# Designing an antibody Fv against a DUF2283 domain-containing protein

The starting design is an antibody Fv set against a DUF2283 domain-containing protein, with its CDR-H3 loop lying along a target strand. Every structure and outcome here comes from computer prediction, not measurement.

Target sequence: MIETVLDRENINNYLTLAKVIKTLPKQNVWTAYDAEADVLYINFHQPPLIADDSELADDDTLIRYQNDKIIGITILNVSQRSESSGL

Starting design: VH: EVQLVESGGALVQPGRSLRLSCAASGFTSIVNIMHWVRQAPGKGLEWVSGIDQRGFITGYADSVKGRFTISRDNAKNSLYLQVNSLRAEDTALYYCVKQGAVKYSETRSAYVMAYWGQGTLVTVSS VL: DIVMTQFPLSLPVTPGEPASISCRSSQSLLLSNGNNRLDWYLQKPGQSPQLLIYLASNRLSGVPDRFSGSGSGTDFTLKISRVEAEDVGVYYCMQSLEGFTFGQGTRLEIK

A model of the two together, with the target as the first chain:
Amino acid sequence: MIETVLDRENINNYLTLAKVIKTLPKQNVWTAYDAEADVLYINFHQPPLIADDSELADDDTLIRYQNDKIIGITILNVSQRSESSGL
Amino acid sequence: EVQLVESGGALVQPGRSLRLSCAASGFTSIVNIMHWVRQAPGKGLEWVSGIDQRGFITGYADSVKGRFTISRDNAKNSLYLQVNSLRAEDTALYYCVKQGAVKYSETRSAYVMAYWGQGTLVTVSS
Amino acid sequence: DIVMTQFPLSLPVTPGEPASISCRSSQSLLLSNGNNRLDWYLQKPGQSPQLLIYLASNRLSGVPDRFSGSGSGTDFTLKISRVEAEDVGVYYCMQSLEGFTFGQGTRLEIK
């Protein structure tokens, strides 16, 4: 049996995530954070699909494609990003 | 610079098994999808198997499904192919192949089979 | 399964003359963004394959400009404007739309 205990701050972060997920065009997302590389992988399929093309956006975000369909997003330098910059 | 060195090819009898290895070095970190491609003596190229960056997604040619298993060890920068129940038609030079990203516009890159090792020879003969 | 067919299978060429190699797929390789999932490789004698052309028409950096790729959908062509002795080898097309499938190869030789 695995007992999961979250403090209140962590629960509030998941509530914030829920609000954002509700507004997304793709609500089924699978994520993996690589702390050593400081990279967040976001996949839109489970199991993940293999990319054959990518597009670099201006904000260190890499859009991954398979046969011209978006299959995920790779977010670089996650810890270096300003929260709500330009609000 | 990317370098790929295959090993483990041998002369074996039908029905036997081998484990092929590929030591990778000099790679860039973002695109690390790898493949095995083989070439029978005097014949063309045949894709055998592929594996994604994290080792979770694998693919196989119909001719090898159920007999071959691709795997990787990212801590050792190594790619493997377990080749079981070998047949005469599996006789080939086996290439380790790594994809690379090549820019074709200001913002777009294609993933292509850009890096090839020198191959390791598997001979299946009675 | 996508079948890739090359012609000719053998191509003797006089040095300095042009060469043309055709590749046909059993299905369209064209994507909605205008790209074709078709690559060209050269395998020189005793060497590993090397990529020449990707997405039908893009030359890889370092590939001489005498090489060009064209075509769309099911029919593709690799051209060499002036064949040199170093161009000898076997040329393969490869589709990457659904798995990976190579053509049977075209052997280019100096006659």

Numbering runs sequentially along each chain. Binder residues are marked VH or VL; all others are the target's.

CDR-H3 makes backbone hydrogen bonds with the acidic strand from D52 to L56. On one flank, CDR-H1 and CDR-H2 meet the nonpolar loop from P48 to I50. On the other, VL reaches D52, N67 and D68. Each variant is built from the running best and compared with it.

## Variant 1

Q: VH I57 rests against P48, L49 and I50. VL N33 hydrogen-bonds to D68, VL R37 forms a salt bridge with D52, and the VL L97 backbone bonds to N67. What do VH I57F and VL N33T, R37Q and L97N mean for binding?

A: Greatly reduced binding is predicted, and no reliable placement emerges. Neutral glutamine cannot keep the salt bridge, but any of the swaps could be responsible.

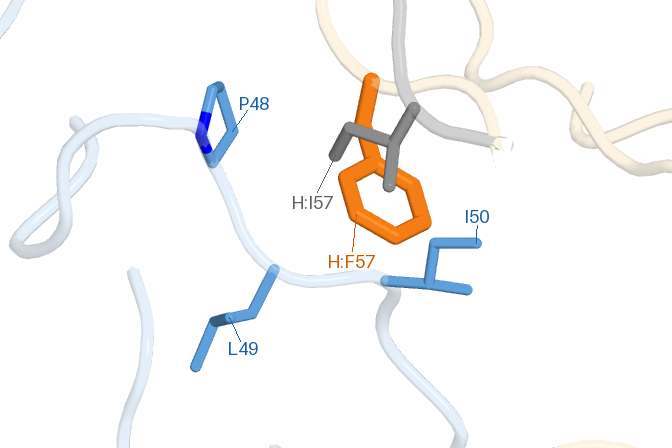
VH I57F beside P48, L49 and I50, with the old side chain gray, the new one orange and target residues blue. These views use one predicted model apiece and draw its polar contacts as dashes; the text follows the consensus of the predictions, so the two can differ.

## Variant 2

Q: VH Q99, in CDR-H3, only grazes A51. How does VH Q99F affect complex formation?

A: It is predicted to leave complex formation about the same. Phenylalanine also just grazes A51, suggesting a peripheral position, although VH Y111 gains a hydrogen bond to S54. The starting design stays the running best.

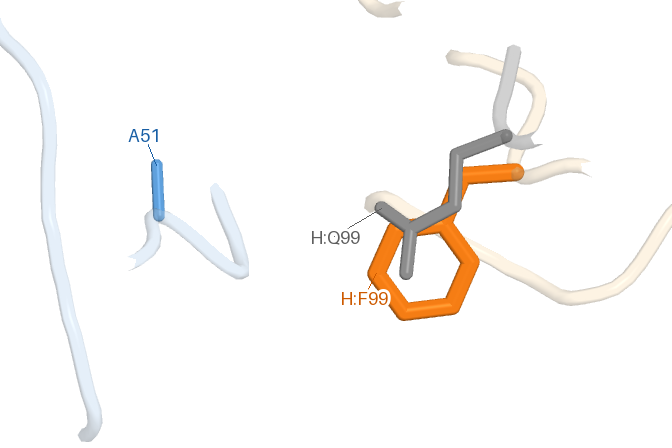
VH Q99F beside A51.

## Variant 3

Q: VH Q53, in CDR-H2, brushes Y41, while VL R37, in CDR-L1, lies against D52 and pairs with its charge. How would VH Q53E with VL R37K change the interaction?

A: It would strengthen it, the prediction says, and both swaps enter the running best. Lysine keeps the salt bridge, the glutamate has no lasting target contact, and VH I57 loses L49. These contacts do not explain the gain.

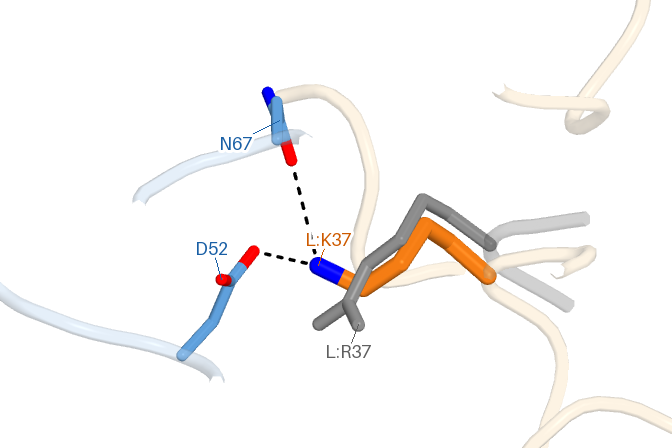
VL R37K beside D52 and N67.

## Variant 4

Q: VH Y104 touches and hydrogen-bonds to D53, VH Q99 grazes A51, and VH F56 and E106 make no consistent contact. After VH F56D, Q99F, Y104H and E106G, how well does this binder bind?

A: Better than before, by prediction, and all the swaps carry forward. Histidine keeps the D53 bond. VH I57 regains L49, VH T107 bonds to E55 instead of the L56 backbone, and VH Y111 bonds to S54, while VL loses some bonding to D68. Removing a glutamate near an acidic strand may ease repulsion, but no swap can be credited individually.

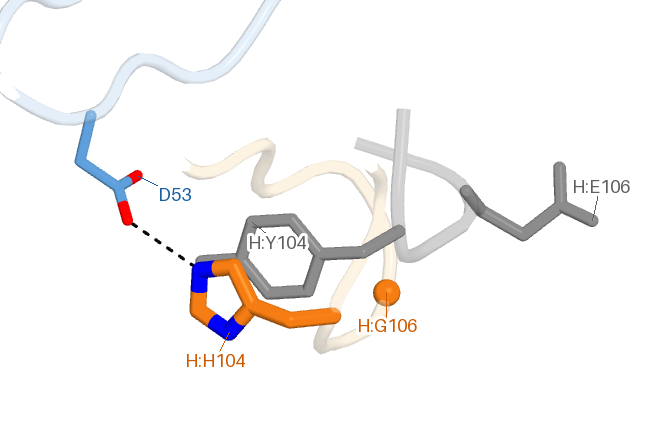
VH Y104H and E106G near D53.

## Variant 5

Q: VH D52 touches I50, VH R54 touches Y41, VH Y111 covers A51 through S54, and the VL L97 backbone bonds to N67. What do VH D52Y, R54T and Y111R with VL L97E mean for binding?

A: Predicted binding is much reduced, with no dependable arrangement of the complex. Losing the broad aromatic face of VH Y111 is one plausible cause among several.

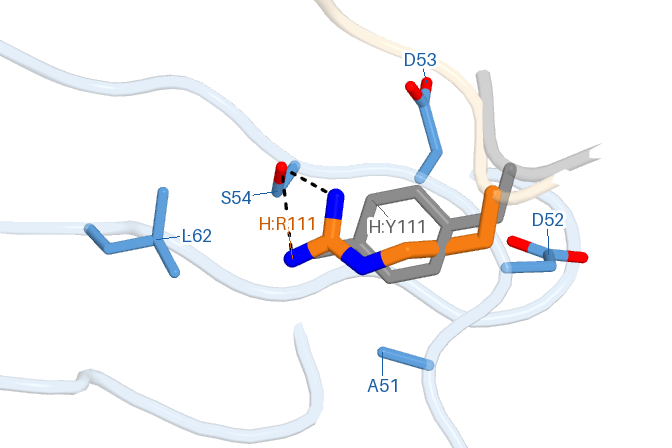
VH Y111R beside A51, D52, D53, S54 and L62.

## Variant 6

Q: VH F99 grazes A51, VH Y111 covers the strand and bonds to S54, VL N33 bonds to D68, and VL L97 bonds to N67. How do VH F99P and Y111F with VL N33S and L97I affect complex formation?

A: Complex formation is predicted to be disfavoured. Both VL positions still hydrogen-bond to their partners. Phenylalanine covers the strand but, lacking a hydroxyl, drops the S54 bond, and VH I30 loses L62. Proline, which makes no steady contact, might also distort the base of CDR-H3.

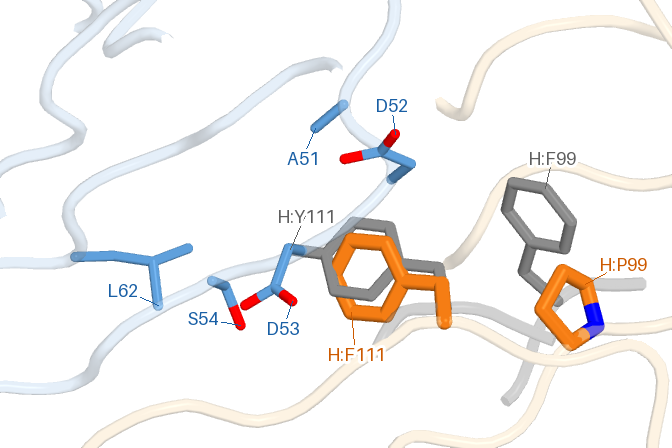
VH Y111F and F99P near A51 through S54 and L62.

## Variant 7

Q: VH R108 forms salt bridges with D53 and D68 and lies against E55 and Y65. VH A110 skims D52 and D53, VL S32 skims D68, and VL N33 bonds to D68. How would VH R108T and A110T with VL S32V and N33S change the interaction?

A: It would weaken it sharply in the prediction. VH T110 adds hydrogen bonds to D52 and D53, and both new VL residues bond to D68. However, VH T108 hardly reaches the strand and VH H104 loses its D53 bond. The likeliest cost is removing a long, positive side chain from among the acids.

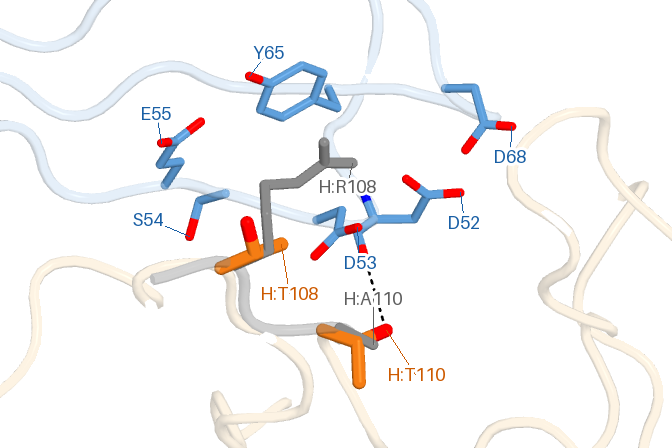
VH R108T and A110T near D52 through E55, Y65 and D68.

## Variant 8

Q: VH I33, in CDR-H1, sits against I50, and VL L31, in CDR-L1, against N67. After VH I33F and VL L31V, how well does this binder bind?

A: Less well than before, according to the prediction. Both positions keep their partners and VL gains hydrogen bonds to D68, but VH I57 loses L49. The larger ring may unsettle the fit around I50, though the contacts leave the cause open.

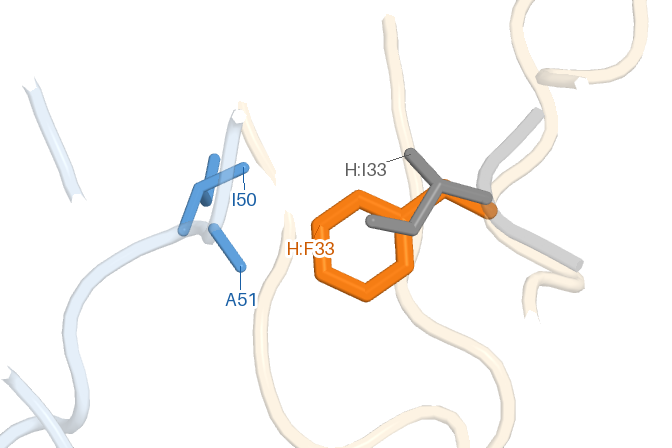
VH I33F beside I50 and A51.

## Variant 9

Q: VH I57, in CDR-H2, lies across P48, L49 and I50. What does VH I57W mean for binding?

A: Enhanced binding is predicted, and this becomes the running best. Tryptophan covers L49 and I50, VH D56 takes over P48, and VH H104 settles against D53. The broad ring probably buries more of this nonpolar loop. Phenylalanine here in variant 1 came with other swaps, so it was no clean test of an aromatic.

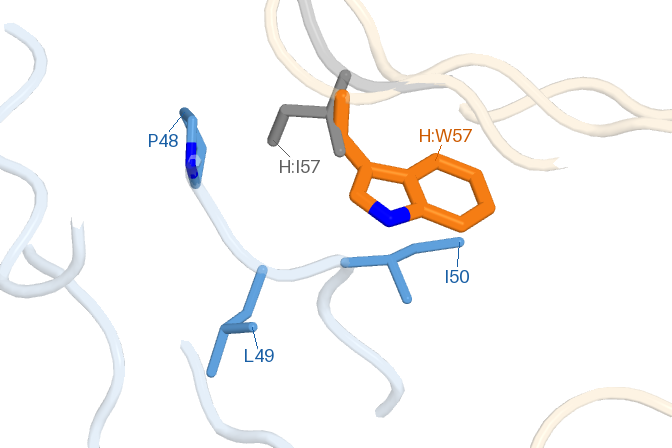
VH I57W beside P48, L49 and I50.

## Variant 10

Q: VH F99 brushes I50 and A51, and VL L97, in CDR-L3, bonds to N67 through its backbone. How do VH F99V and VL L97Q affect complex formation?

A: Complex formation is predicted to be largely unaffected, so neither swap is kept. Valine makes no stable contact, and VL K37 gains a bond to N67. Glutamine keeps the backbone bond, which needs no particular side chain.

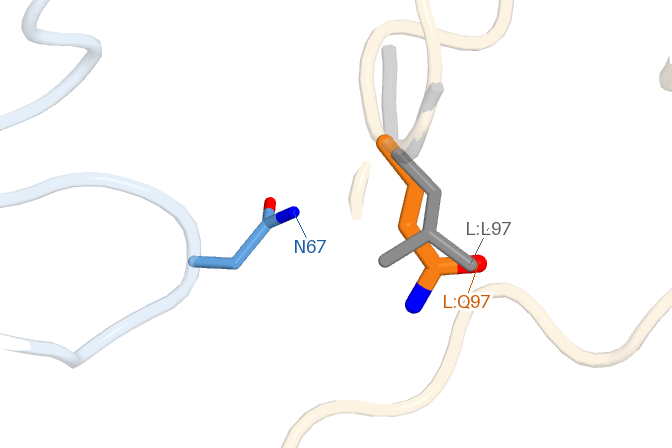
VL L97Q beside N67.

## Variant 11

Q: VH T107 touches and hydrogen-bonds to E55, while VH F99 brushes I50 and A51. How would VH F99D with VH T107S change the interaction?

A: It likely wouldn't change the predicted interaction, and the running best stands. The aspartate has no regular partner. Serine keeps both the contact and the bond with E55, suggesting that threonine's methyl group is dispensable.

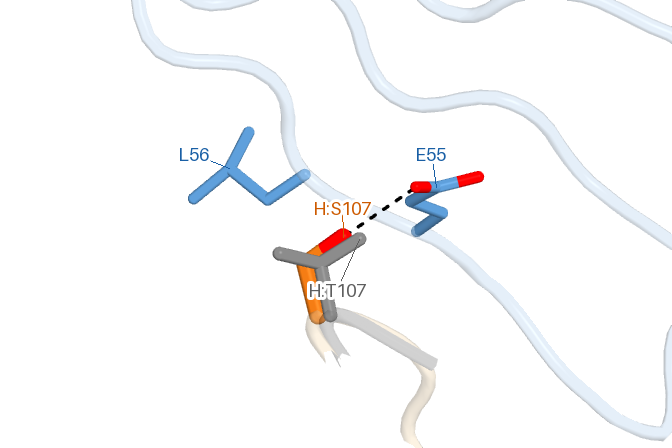
VH T107S beside E55 and L56.

## Variant 12

Q: VH Y111 covers A51 through S54, pairs backbones with D52 and hydrogen-bonds to S54. After VH Y111W, how well does this binder bind?

A: Probably about as well as before, by prediction, so tyrosine stays. Tryptophan keeps all those interactions and also reaches R64. Either large, hydrogen-bonding aromatic seems to serve.

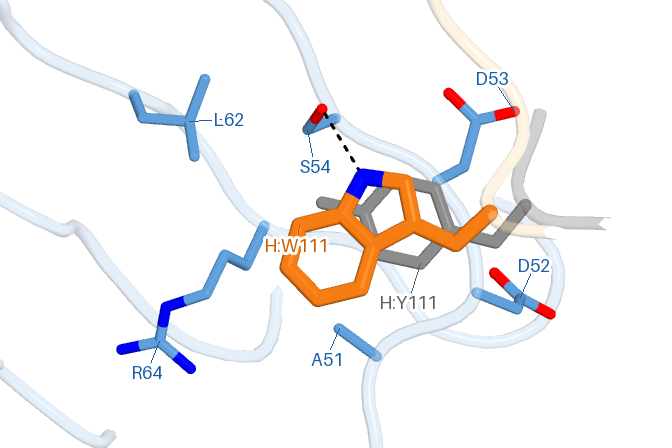
VH Y111W beside A51 through S54, L62 and R64.

## Variant 13

Q: VH T107 hydrogen-bonds to E55, and VL L31 leans on N67. What do VH T107I and VL L31G mean for binding?

A: Reduced binding is predicted. Isoleucine touches E55 but has no hydroxyl to bond with it. Glycine loses N67, as does VL L97, although VL S32 picks up a bond to the N67 backbone. Either swap could account for the decline.

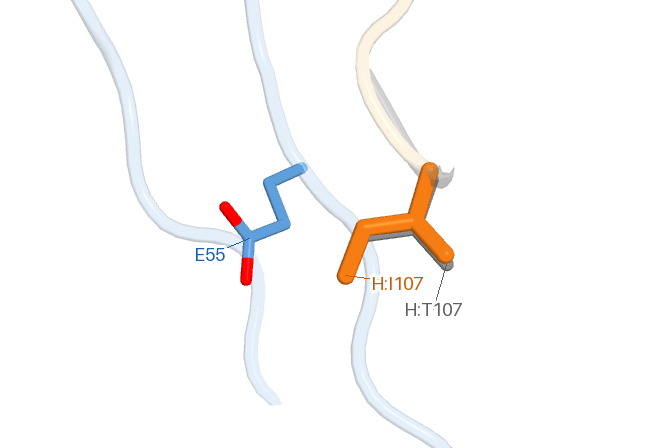
VH T107I beside E55.

## Variant 14

Q: VH D56 touches P48, and VH Y111 spans A51 through S54. How do VH D56E and Y111A affect complex formation?

A: Complex formation is predicted to be strongly disfavoured. Glutamate still touches P48, and VH A110 gains a bond to D53, but VH W57 loses L49. Alanine keeps the backbone pairing with D52 while giving up A51, D53 and S54. The missing ring is the likelier cause.

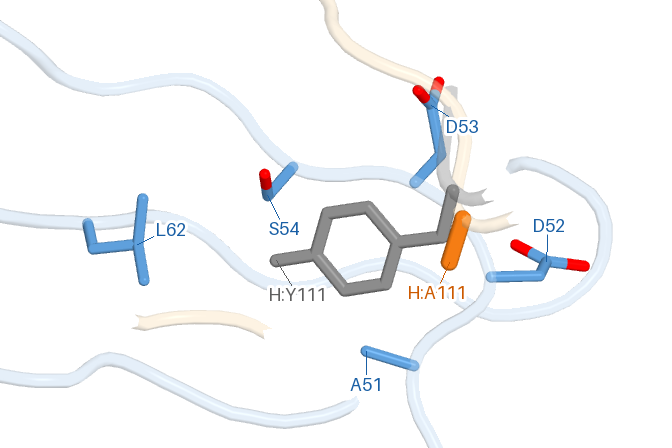
VH Y111A beside A51 through S54 and L62.

## Variant 15

Q: VH I30, in CDR-H1, nestles against L62 and L76. How would VH I30F change the interaction?

A: It likely wouldn't change it, the prediction indicates, and isoleucine stays. Phenylalanine keeps both leucines and adds L56. This nonpolar patch apparently accepts a larger side chain without rewarding it.

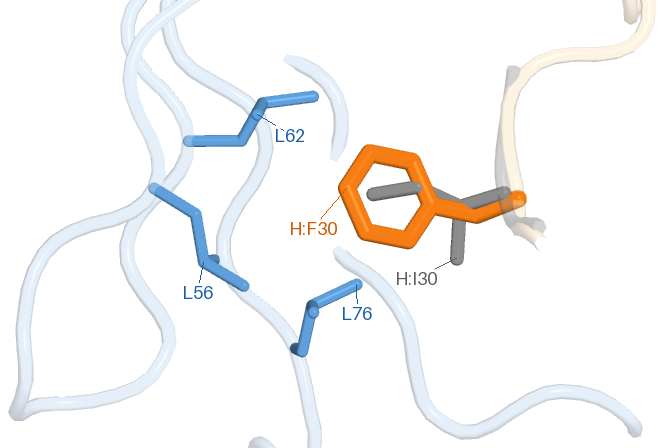
VH I30F beside L56, L62 and L76.

## Variant 16

Q: VH W57 covers L49 and I50, and VH H104 touches and bonds to D53. After VH W57D and H104Y, how well does this binder bind?

A: Far less well than before, by prediction. Tyrosine keeps the D53 interactions, and VH T107 regains backbone pairing with L56. Aspartate touches P48 and I50 but loses L49. A small, charged side chain against this nonpolar loop is the probable problem.

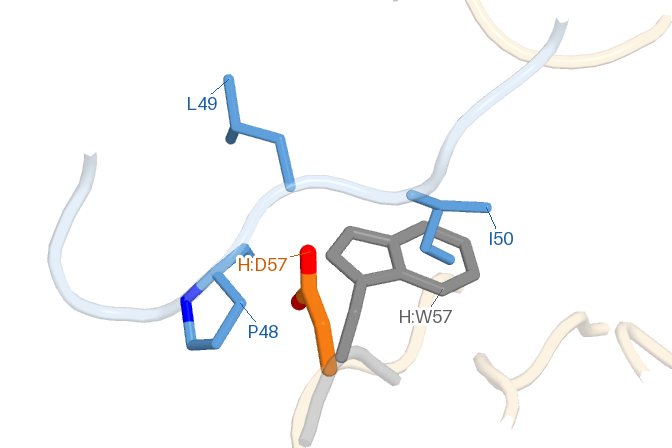
VH W57D beside P48, L49 and I50.

## The final design and what the target wants

The overall best is variant 9, carrying VH Q53E, F56D, I57W, Q99F, Y104H and E106G with VL R37K. Its predicted binding is far better than the starting design's, and its modelled interface is moderately confident.

Final design: VH: EVQLVESGGALVQPGRSLRLSCAASGFTSIVNIMHWVRQAPGKGLEWVSGIDERGDWTGYADSVKGRFTISRDNAKNSLYLQVNSLRAEDTALYYCVKFGAVKHSGTRSAYVMAYWGQGTLVTVSS VL: DIVMTQFPLSLPVTPGEPASISCRSSQSLLLSNGNNKLDWYLQKPGQSPQLLIYLASNRLSGVPDRFSGSGSGTDFTLKISRVEAEDVGVYYCMQSLEGFTFGQGTRLEIK

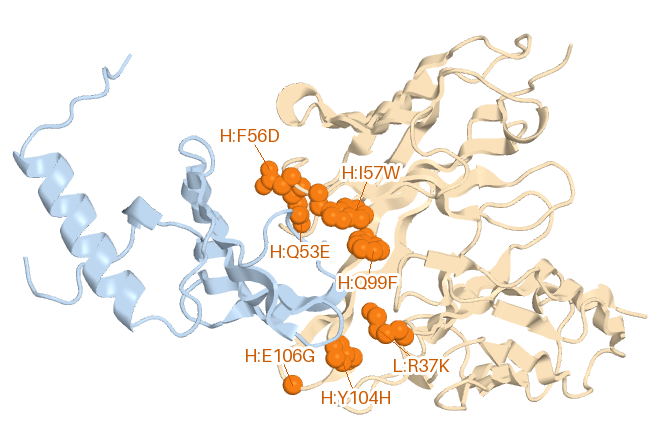
The final complex, with the target pale blue, the binder pale orange and side chains that differ from the start as orange spheres.

The predictions favour a CDR-H3 that pairs backbones with the target strand through VH S109 and Y111, with tyrosine or tryptophan at VH 111 covering A51 through S54. Around the acids, they favour arginine at VH 108 for D53 and D68, a positive side chain at VL 37 for D52, a small hydroxyl residue at VH 107 for E55, and a hydrogen-bonding ring at VH 104 for D53. Much of this rests on combined swaps, so individual contributions are uncertain.

On the flanks, they favour tryptophan at VH 57 over L49 and I50, the clearest gain from a lone swap. The best design also keeps isoleucine at VH 33, a nonpolar residue at VH 30, leucine at VL 31 and a hydrogen-bonding residue at VL 33. VH 99 and VL 97 appear more tolerant.

The changes to avoid, judging by the variants with poorer predicted binding, are removing the ring at VH 111, neutralising VH 108 or VL 37, placing an acid at VH 57, and stripping side chains that meet E55 and N67. Extra contacts alone do not ensure better predicted binding.